The target is a DNA-binding helix-turn-helix protein from Leptospira, or possibly one domain of it: MTDEAKRLQKFMKQLGLTQVQIANETGYSQASISRYINGRDMDMQFLLKLKERYNANPIWFPTGEGSMFLSSSEELDKQTDEIRFLIRGLKEREGMLQFVQRIVKTTDSEWKKVQEMVRLLLGQDD

The starting design is an 89-residue minibinder: STKARIKMLAIKVFQLDLQALILAIASDEGNETEEERKEYKKSAEEIKELIEEIEEVKEKEEEEKNRKKLQRMIDSLQDALELVEILLQ

The predicted pose of the binder on its target:
């Protein structure tokens, strides 16, 4: 059994994943998953699907370098909390979503005007 | 196995919250294509389904620390769902 196949099996055990679940989530056939488990070299497209669906580190499978996942559980939770904070700001403050949608589409010249207006309104209080 | 299930759910929550945020910021209200509206509907359905899945796991979970984690996931997804629903109005 290749080291890559051993790492795939370890990954599946860590997440409690079956071959059927991986096939469904990645769009690969169960036969392909079986071949990877039995030592066939995992192609880059499959590794990128594992990254996309499971936060897997695609370099880890062929090399053993780095960690199995791109982010620790604590880091993932922190990132999710930061996203949630932004979501709440957009949905709860009247006009905020439309304002942000507008601002991201401005030119550099328009953006400078927006920055100046914000400075005038919110002040330069220390 | 319980830790594995909670980790898998956390990954899905991160992905769906991020998707909702990106859809909302990139939305061009009043000029959405039919494909964009389908994408918003799909996002909302995926969020609803994950909420249901997490509620089932939480109902069976006895450890208070895990129950609190699962509830925070539900609350986070509910916020994301409400944002996507604004896009569908």
């Amino acid at each position: 059994m290749t080291d890559e196949a051993k790492r795939l099996q370890k990954f599946m055990k860590q997440l409690g994943l079956t071959q059927v679940q991986i096939a469904n989530e990645t769009g690969y056939s169960q036969a392909s998953i079986s071949r990877y488990i039995n030592g066939r070299d995992m192609d880059m497209q499959f590794l990128l699907k594992l990254k996309e669906r499971y936060n897997a580190n695609p370099i880890w499978f062929p090399t053993g370098e780095g960690s199995m996942f791109l982010s620790s559980s604590e880091e993932l939770d922190k990132q999710t909390d930061e996203i949630r904070f932004l979501i709440r700001g957009l949905k709860e403050r009247e006009g905020m979503l439309q304002f942000v949608q507008r601002i991201v589409k401005t030119t550099d010249s328009e953006w400078k005007k927006v920055q100046e207006m914000v400075r005038l309104l919110l002040g330069q209080d220390d | 196995s319980t830790k594995a299930r909670i980790k898998m759910l956390a990954i899905k929550v991160f992905q769906l919250d991020l998707q909702a945020l990106i859809l909302a910021i990139a939305s061009d209200e009043g000029n959405e294509t039919e494909e964009e509206r389908k994408e918003y509907k799909k996002s909302a359905e995926e969020i609803k389904e994950l909420i249901e899945e997490i509620e089932e796991v939480k109902e069976k979970e006895e450890e208070e620390k895990n129950r609190k984690k699962l509830q925070r996931m539900i609350d986070s997804l509910q916020d994301a769902l409400e944002l996507v629903e604004i896009l569908l109005q």

The binder's first helix runs from target L15 and Y54, along a hydrophobic strip containing target I83, I87 and L90, to target Q101. Its third helix faces the positively charged target residues R84, R88 and K91. All structures and binding effects here come from computer prediction, not laboratory measurement.

Each round makes replacements in the current lead, the best binder so far.

## Round 1

True or false: A4G, V13L, D28L and L83I together would cost the binder some of its binding.

Prediction: True, the loss is large, and the starting design remains the current lead.

Binder A4 originally rests against target L15, D28 pairs with target K105, and L83 nestles among target I87, L90 and K91, while V13 only grazes target T80. The variant cannot be placed reliably, so no single replacement can be blamed.

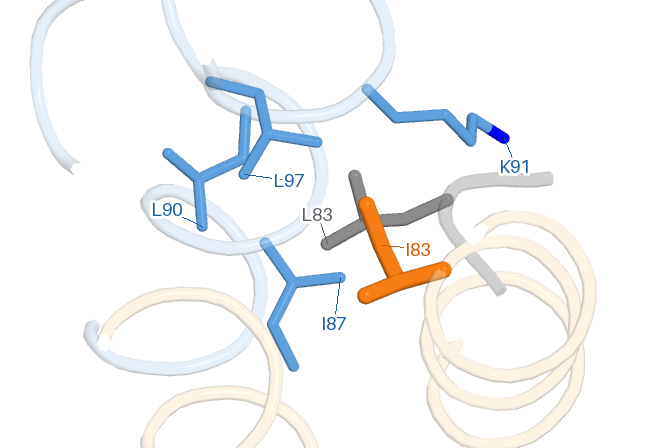
L83I beside target I87, L90 and K91, with the old side chain gray, the new one orange and target residues blue. These views use one predicted model apiece and draw its polar contacts as dashes; the text counts only contacts that most of the models share.

## Round 2

If the binder carried M8I and S27Q, would binding get stronger?

Prediction: No, it would stay about the same, and neither is kept.

Isoleucine at binder position 8 still meets target L15 and L17 but no longer reaches Y54. Binder Q27 gains a hydrogen bond to target Q101, while binder K7 loses one to target S73. These changes may cancel out.

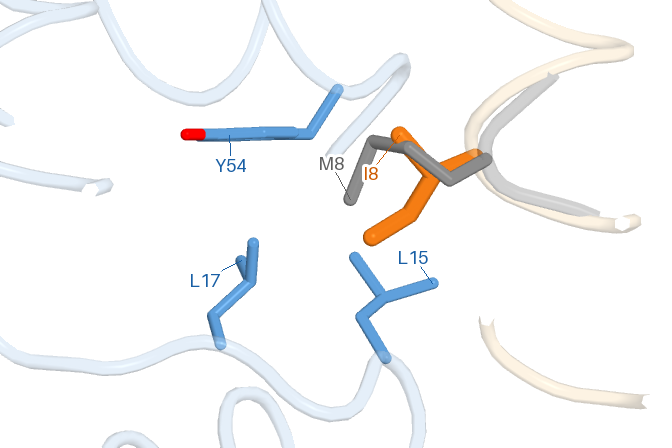
M8I beside target L15, L17 and Y54.

## Round 3

Is the variant with A4I and D79N affinity-enhancing, affinity-reducing or neutral?

Prediction: Strongly affinity-reducing, so it is dropped.

Binder D79 forms salt bridges with target R84, R88 and K91. Neutral asparagine can offer hydrogen bonds but no matching charge, a plausible cost. However, binder I4 also shifts to target L48, and positions 4, 7 and 8 all let go of target L15, so either replacement could be responsible.

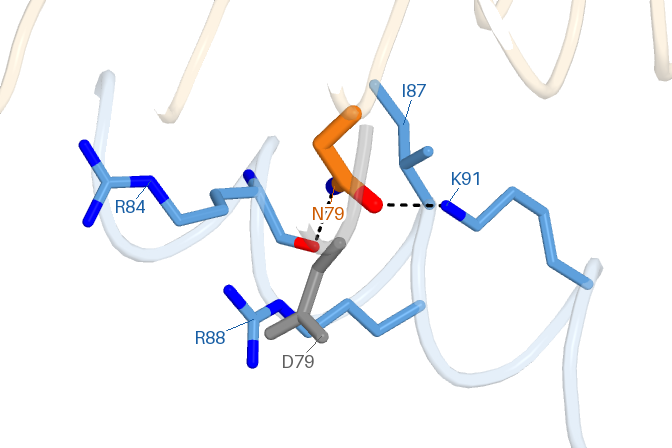
D79N among target R84, I87, R88 and K91.

## Round 4

What's the likely effect of M8Q, L21N, A24G and I86L?

Prediction: Likely a large loss in binding, and the current lead stands.

No dependable bound structure emerges. Binder M8 and L21 normally cover hydrophobic surface, the latter at target I83, L86 and I87, so making them polar may hurt. Their effects cannot be separated from those of A24G, beside target Q101, or I86L, beside target K91.

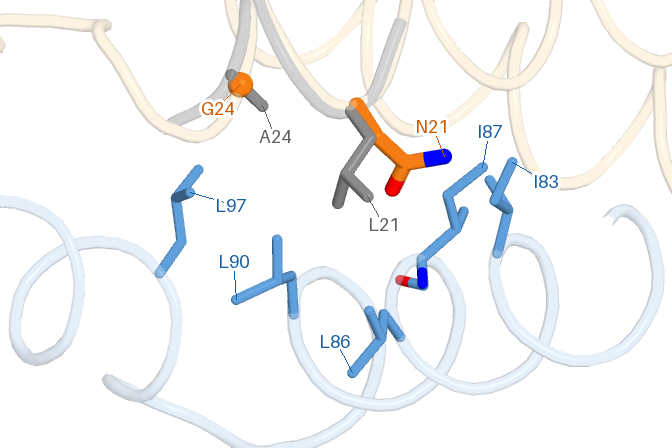
L21N and A24G, overlaid on the earlier design's pose, near target I83, L86, I87 and L90.

## Round 5

True or false: S27A would weaken binding.

Prediction: False; binding is retained, though without a gain the replacement is not kept.

Binder S27 sits in a loop, just brushing target Q101 and K105. Alanine hydrogen-bonds to K105 through its backbone, which suggests the serine hydroxyl is dispensable.

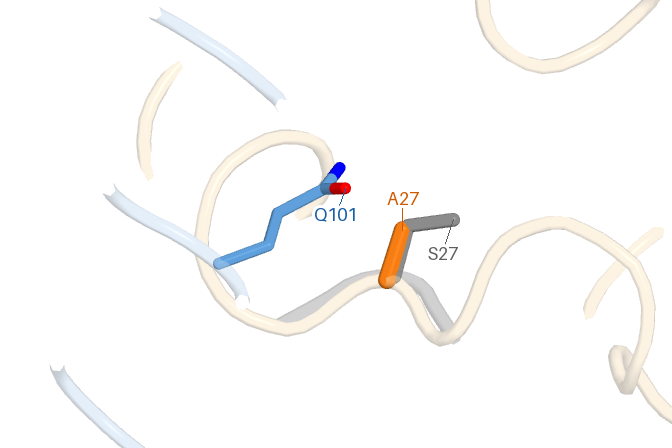
S27A near target Q101.

## Round 6

Would A4F, K7R, D17L and D28E together strengthen binding?

Prediction: No, it would stay about the same, leaving the current lead in place.

Binder F4 still meets target L15, and E28 preserves the salt bridge to target K105. Binder R7 trades contact with target L15 for a hydrogen bond to the backbone of target S71, while binder L17 touches target R84 as well as I87. The larger side chains seem to fit without adding much.

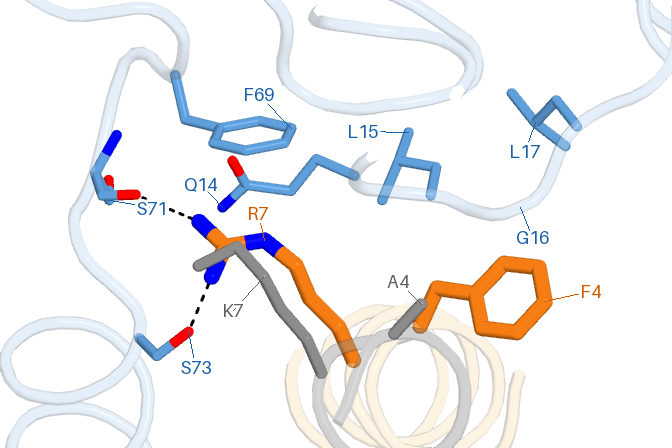
K7R and A4F near target L15, F69, S71 and S73.

## Round 7

How would you classify A24N: affinity-enhancing, affinity-reducing or neutral?

Prediction: Sharply affinity-reducing, and it is discarded.

Binder A24 lies close enough to target Q101 for its backbone to form a hydrogen bond. The variant has no trustworthy placement, but a larger, polar side chain may not fit where the chains approach so closely.

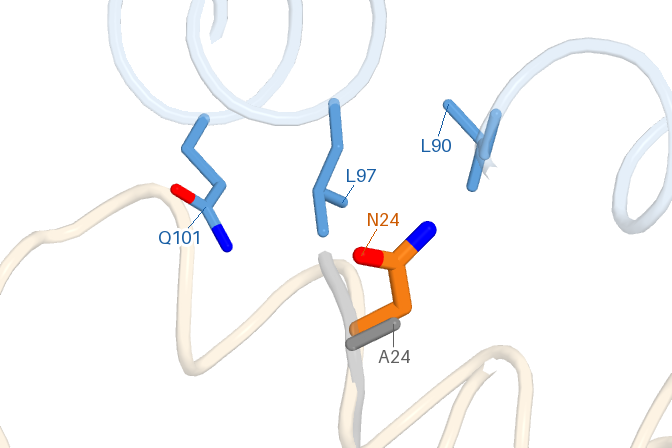
A24N, overlaid on the earlier design's pose, near target L90, L97 and Q101.

## Round 8

What is S76T likely to do?

Prediction: Likely a large loss in binding, so serine stays.

Binder S76, on the third helix, leans against target R84. Threonine adds only a methyl group, yet the binder's position becomes uncertain. The contacts do not explain why.

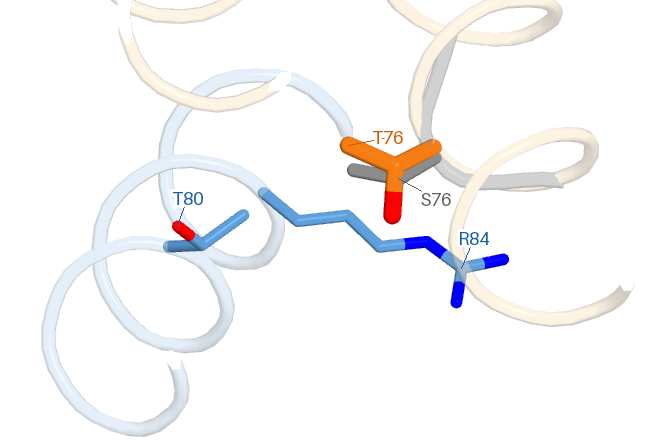
S76T, overlaid on the earlier design's pose, beside target T80 and R84.

## Round 9

True or false: Q15N would cost the binder some binding.

Prediction: False; it gains binding and becomes the current lead.

Binder Q15 hydrogen-bonds to the backbone of target E52 and R53. Asparagine carries the same amide on a shorter chain and only skims those residues, so the contacts do not account for the gain.

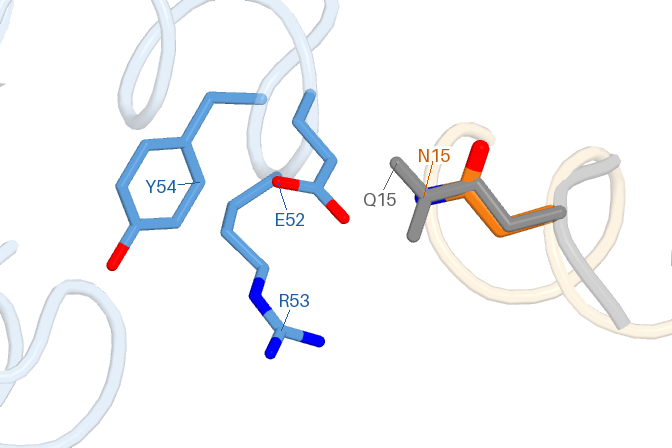
Q15N beside target E52, R53 and Y54.

## Round 10

If the binder carried D17Y and D75Y, would it bind more tightly?

Prediction: No, binding would weaken greatly, and both are dropped.

Binder D17 lies against target I87, while D75 is at the fringe near target R84. With two tyrosines, no convincing complex forms. Added bulk or lost negative charge near this basic surface could be responsible.

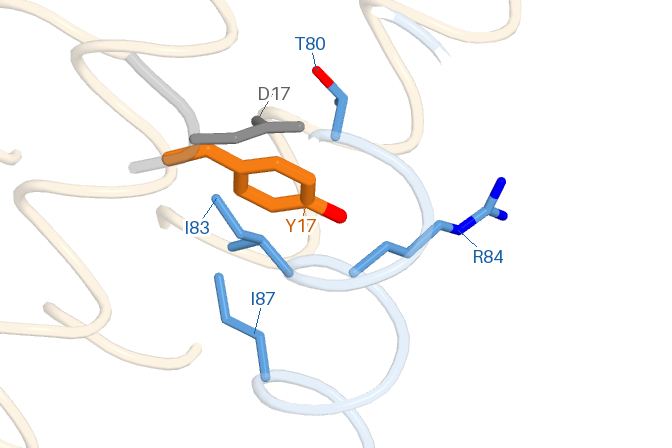
D17Y near target T80, I83, R84 and I87.

## Round 11

Does combining A24D and D75F enhance affinity, reduce it or leave it unchanged?

Prediction: It greatly reduces affinity, and the current lead holds.

The binding arrangement is again uncertain. Aspartate resembles the asparagine of round 7 in size, supporting the idea that binder position 24 has little room beside target Q101. Removing the binder's acid near target R84 may also contribute.

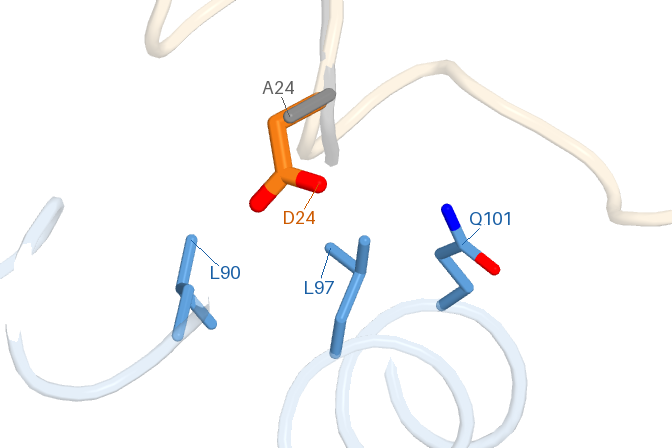
A24D, overlaid on the earlier design's pose, near target L90, L97 and Q101.

## Round 12

What's the likely effect of F14Q with R72D?

Prediction: Likely a loss in binding, so neither is kept.

The ring of binder F14 spans target L76, Q79 and I83. Glutamine keeps L76 and hydrogen-bonds to Q79 but gives up I83, and binder L21 also slips from target I83 to L90. Binder position 72 hardly meets target R84 before or after, making lost hydrophobic cover the likelier cause.

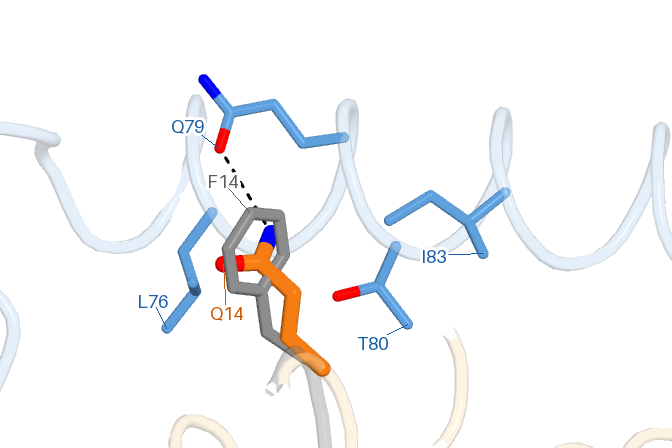
F14Q beside target L76, Q79 and I83.

## Round 13

True or false: K7I, N15E, D17F and D28E together would weaken binding.

Prediction: True, much binding is lost, and the variant is set aside.

There is no reliable structure to inspect. Isoleucine cannot reproduce binder K7's hydrogen bond to target S73, binder E15 may repel target E52, and binder F17 may crowd target I87. D28E, which kept the salt bridge to target K105 in round 6, is less suspect.

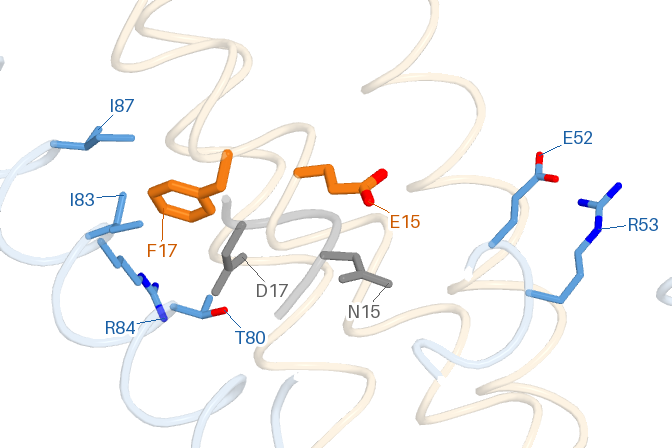
D17F and N15E with target E52, R53, I83 and I87.

## Round 14

With L18F, I25V, D79V and E82V, would binding get stronger?

Prediction: No, it would become far weaker, and none is kept.

Binder L18 normally touches target I83, and I25 reaches target L90, V100 and V104. The variant has no clear docking position, but valines at binder 79 and 82 cannot form the acids' salt bridges to target K91 and its basic neighbours. Altered hydrophobic fit may add to the cost.

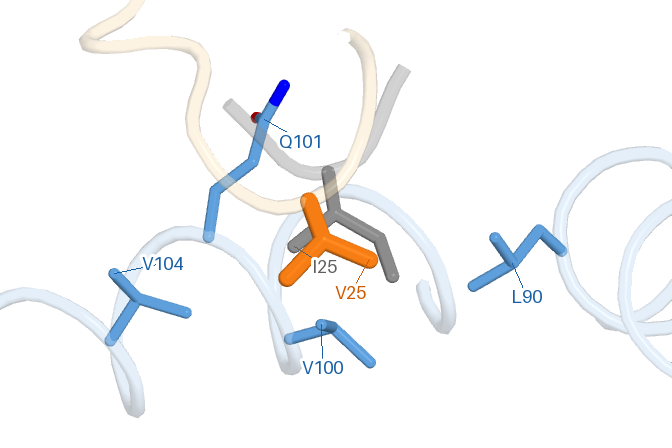
I25V near target L90, V100 and V104.

## Round 15

Is D17S with S27A affinity-enhancing, affinity-reducing or neutral?

Prediction: Affinity-enhancing, and both join Q15N in the current lead.

Binder S17 makes only glancing contact with target I87, where aspartate pressed against it, and the backbone of A27 bonds to target K105. Elsewhere, binder K12 gains a salt bridge to target E25, and N15 a hydrogen bond to the backbone of target E52. Since S27A alone was neutral on the starting design, D17S probably matters more, perhaps by removing a charge from hydrophobic surroundings.

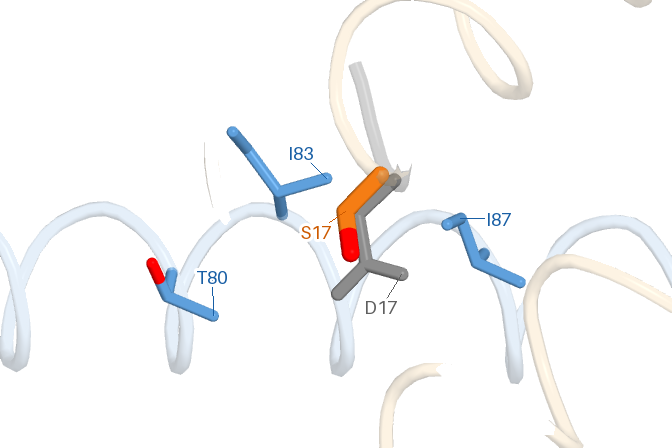
D17S near target T80, I83 and I87.

## Round 16

What would you expect from M8R, L18K, A24G and S76I?

Prediction: Likely a gain in binding, and all four enter the current lead.

Binder R8 stays against target L15 and L17, losing Y54 but adding a hydrogen bond to the L15 backbone. Binder K18 still touches target I83: the long carbon stems of arginine and lysine can stand in for hydrophobic side chains. Binder G24 keeps the backbone bond to target Q101, and I76 settles against target T80 and R84, which serine scarcely reached in the previous lead. The credit belongs to the set.

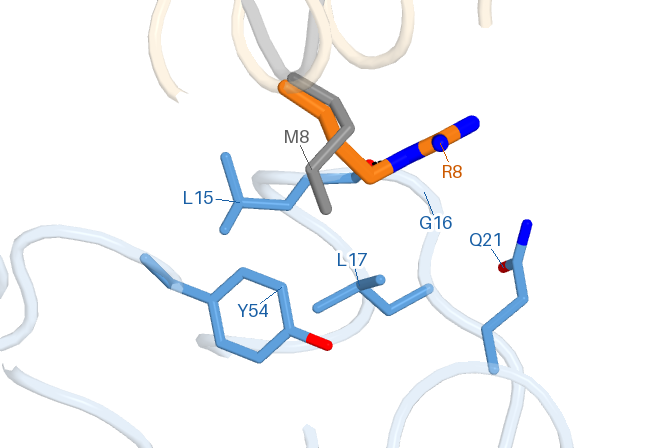
M8R beside target L15, L17 and Y54.

## Round 17

True or false: K7L, R8K, F14I and I76F would cost the binder some binding.

Prediction: True, a great deal is lost, so the current lead stays.

Binder L7 loses the hydrogen bond to target S73, K8 loses the one to target L15, and I14 holds target L76 but not Q79 or I83. Binder K12 and N15 lose their polar links too. Binder F76 adds contact with target I83, apparently too little to compensate.

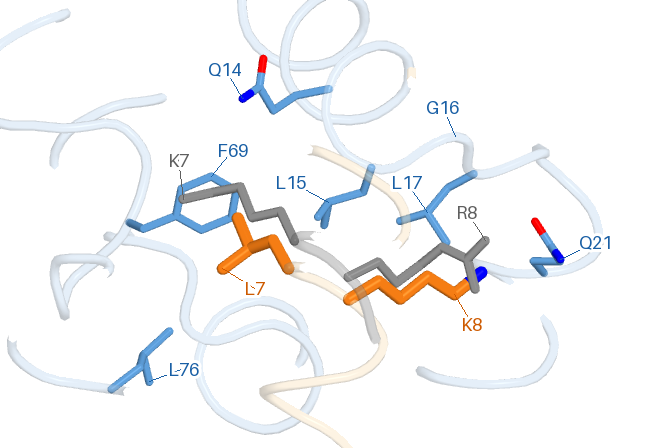
K7L and R8K near target Q14, L15, L17 and F69.

## Round 18

Would A27P and L83A make binding stronger?

Prediction: No, it would weaken instead, and both are dropped.

Binder P27 touches target V104 but gives up the backbone bond to target K105. Binder A83 falls short of target I87 and L97, which leucine covered. Binder I25 also loses target L90 and V104, suggesting that this whole end loosens.

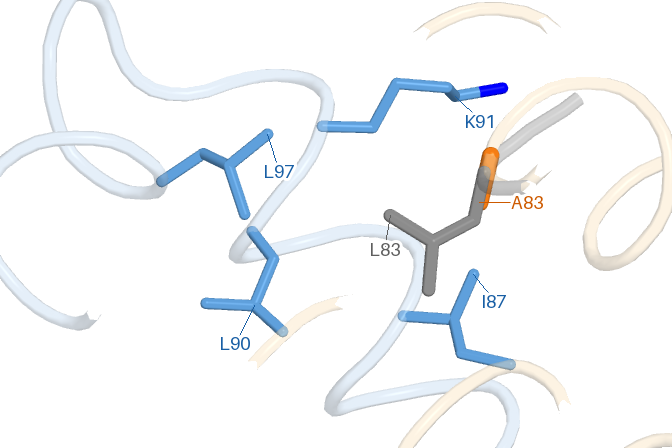
L83A near target I87, L90, K91 and L97.

## Round 19

How would you classify A10S, N15Y, D79R and E82N together: enhancing, reducing or neutral?

Prediction: Strongly affinity-reducing, and none is carried forward.

The complex cannot be modelled with confidence. D79R turns a positive charge toward target R84, R88 and K91, and E82N removes another partner of K91, so repulsion is plausible. Tyrosine may also disrupt binder position 15's bonds to target E52 and R53, whereas binder A10 only brushes target D77.

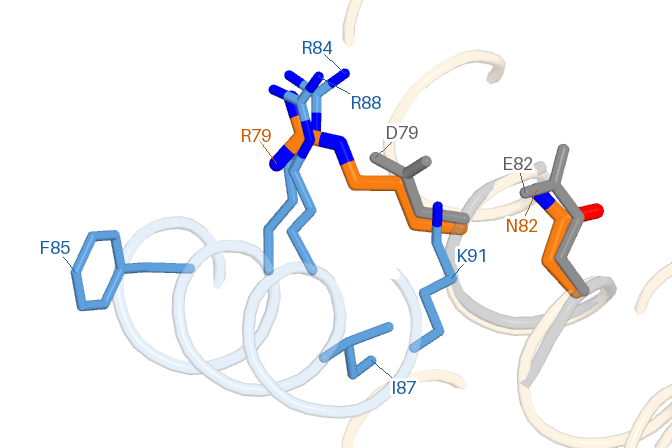
D79R and E82N, overlaid on the earlier design's pose, near target R84, R88 and K91.

## What this target wants

The best design carries M8R, Q15N, D17S, L18K, A24G, S27A and S76I, and is predicted to bind far better than the start: STKARIKRLAIKVFNLSKQALILGIAADEGNETEEERKEYKKSAEEIKELIEEIEEVKEKEEEEKNRKKLQRMIDILQDALELVEILLQ

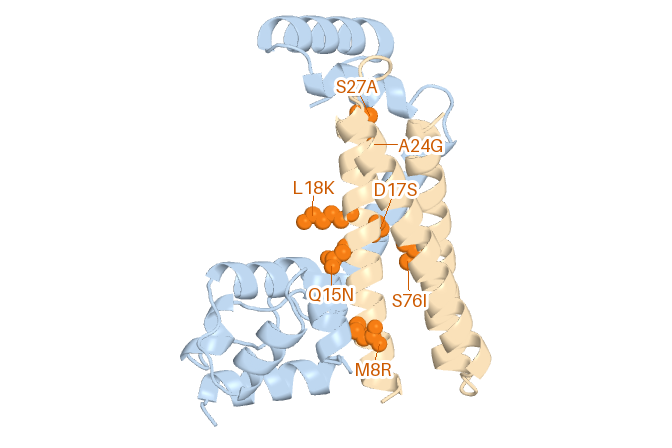
The final complex, with the target pale blue, the binder pale orange and side chains that differ from the start as orange spheres.

The predictions favor a hydrophobic ridge of binder I11, F14, L21, I25 and L83, covering target Y54 and the stretch from L76 to V104, with binder I76 against target T80 and R84. They also favor acids at binder 79 and 82, facing the target's R84, R88 and K91 patch. At the other end, they favor long, hydrogen-bonding side chains at binder 7 and 8 near target S73 and L15, and asparagine at binder 15. Small residues suit binder 17, 24 and 27.

The clearest replacements to avoid are A24N and S76T, each predicted to be very costly alone. Combined replacements also argue, less directly, against aspartate at binder 24, aromatic rings at 17, shrinking F14 or L83, and removing or reversing the charge at 79.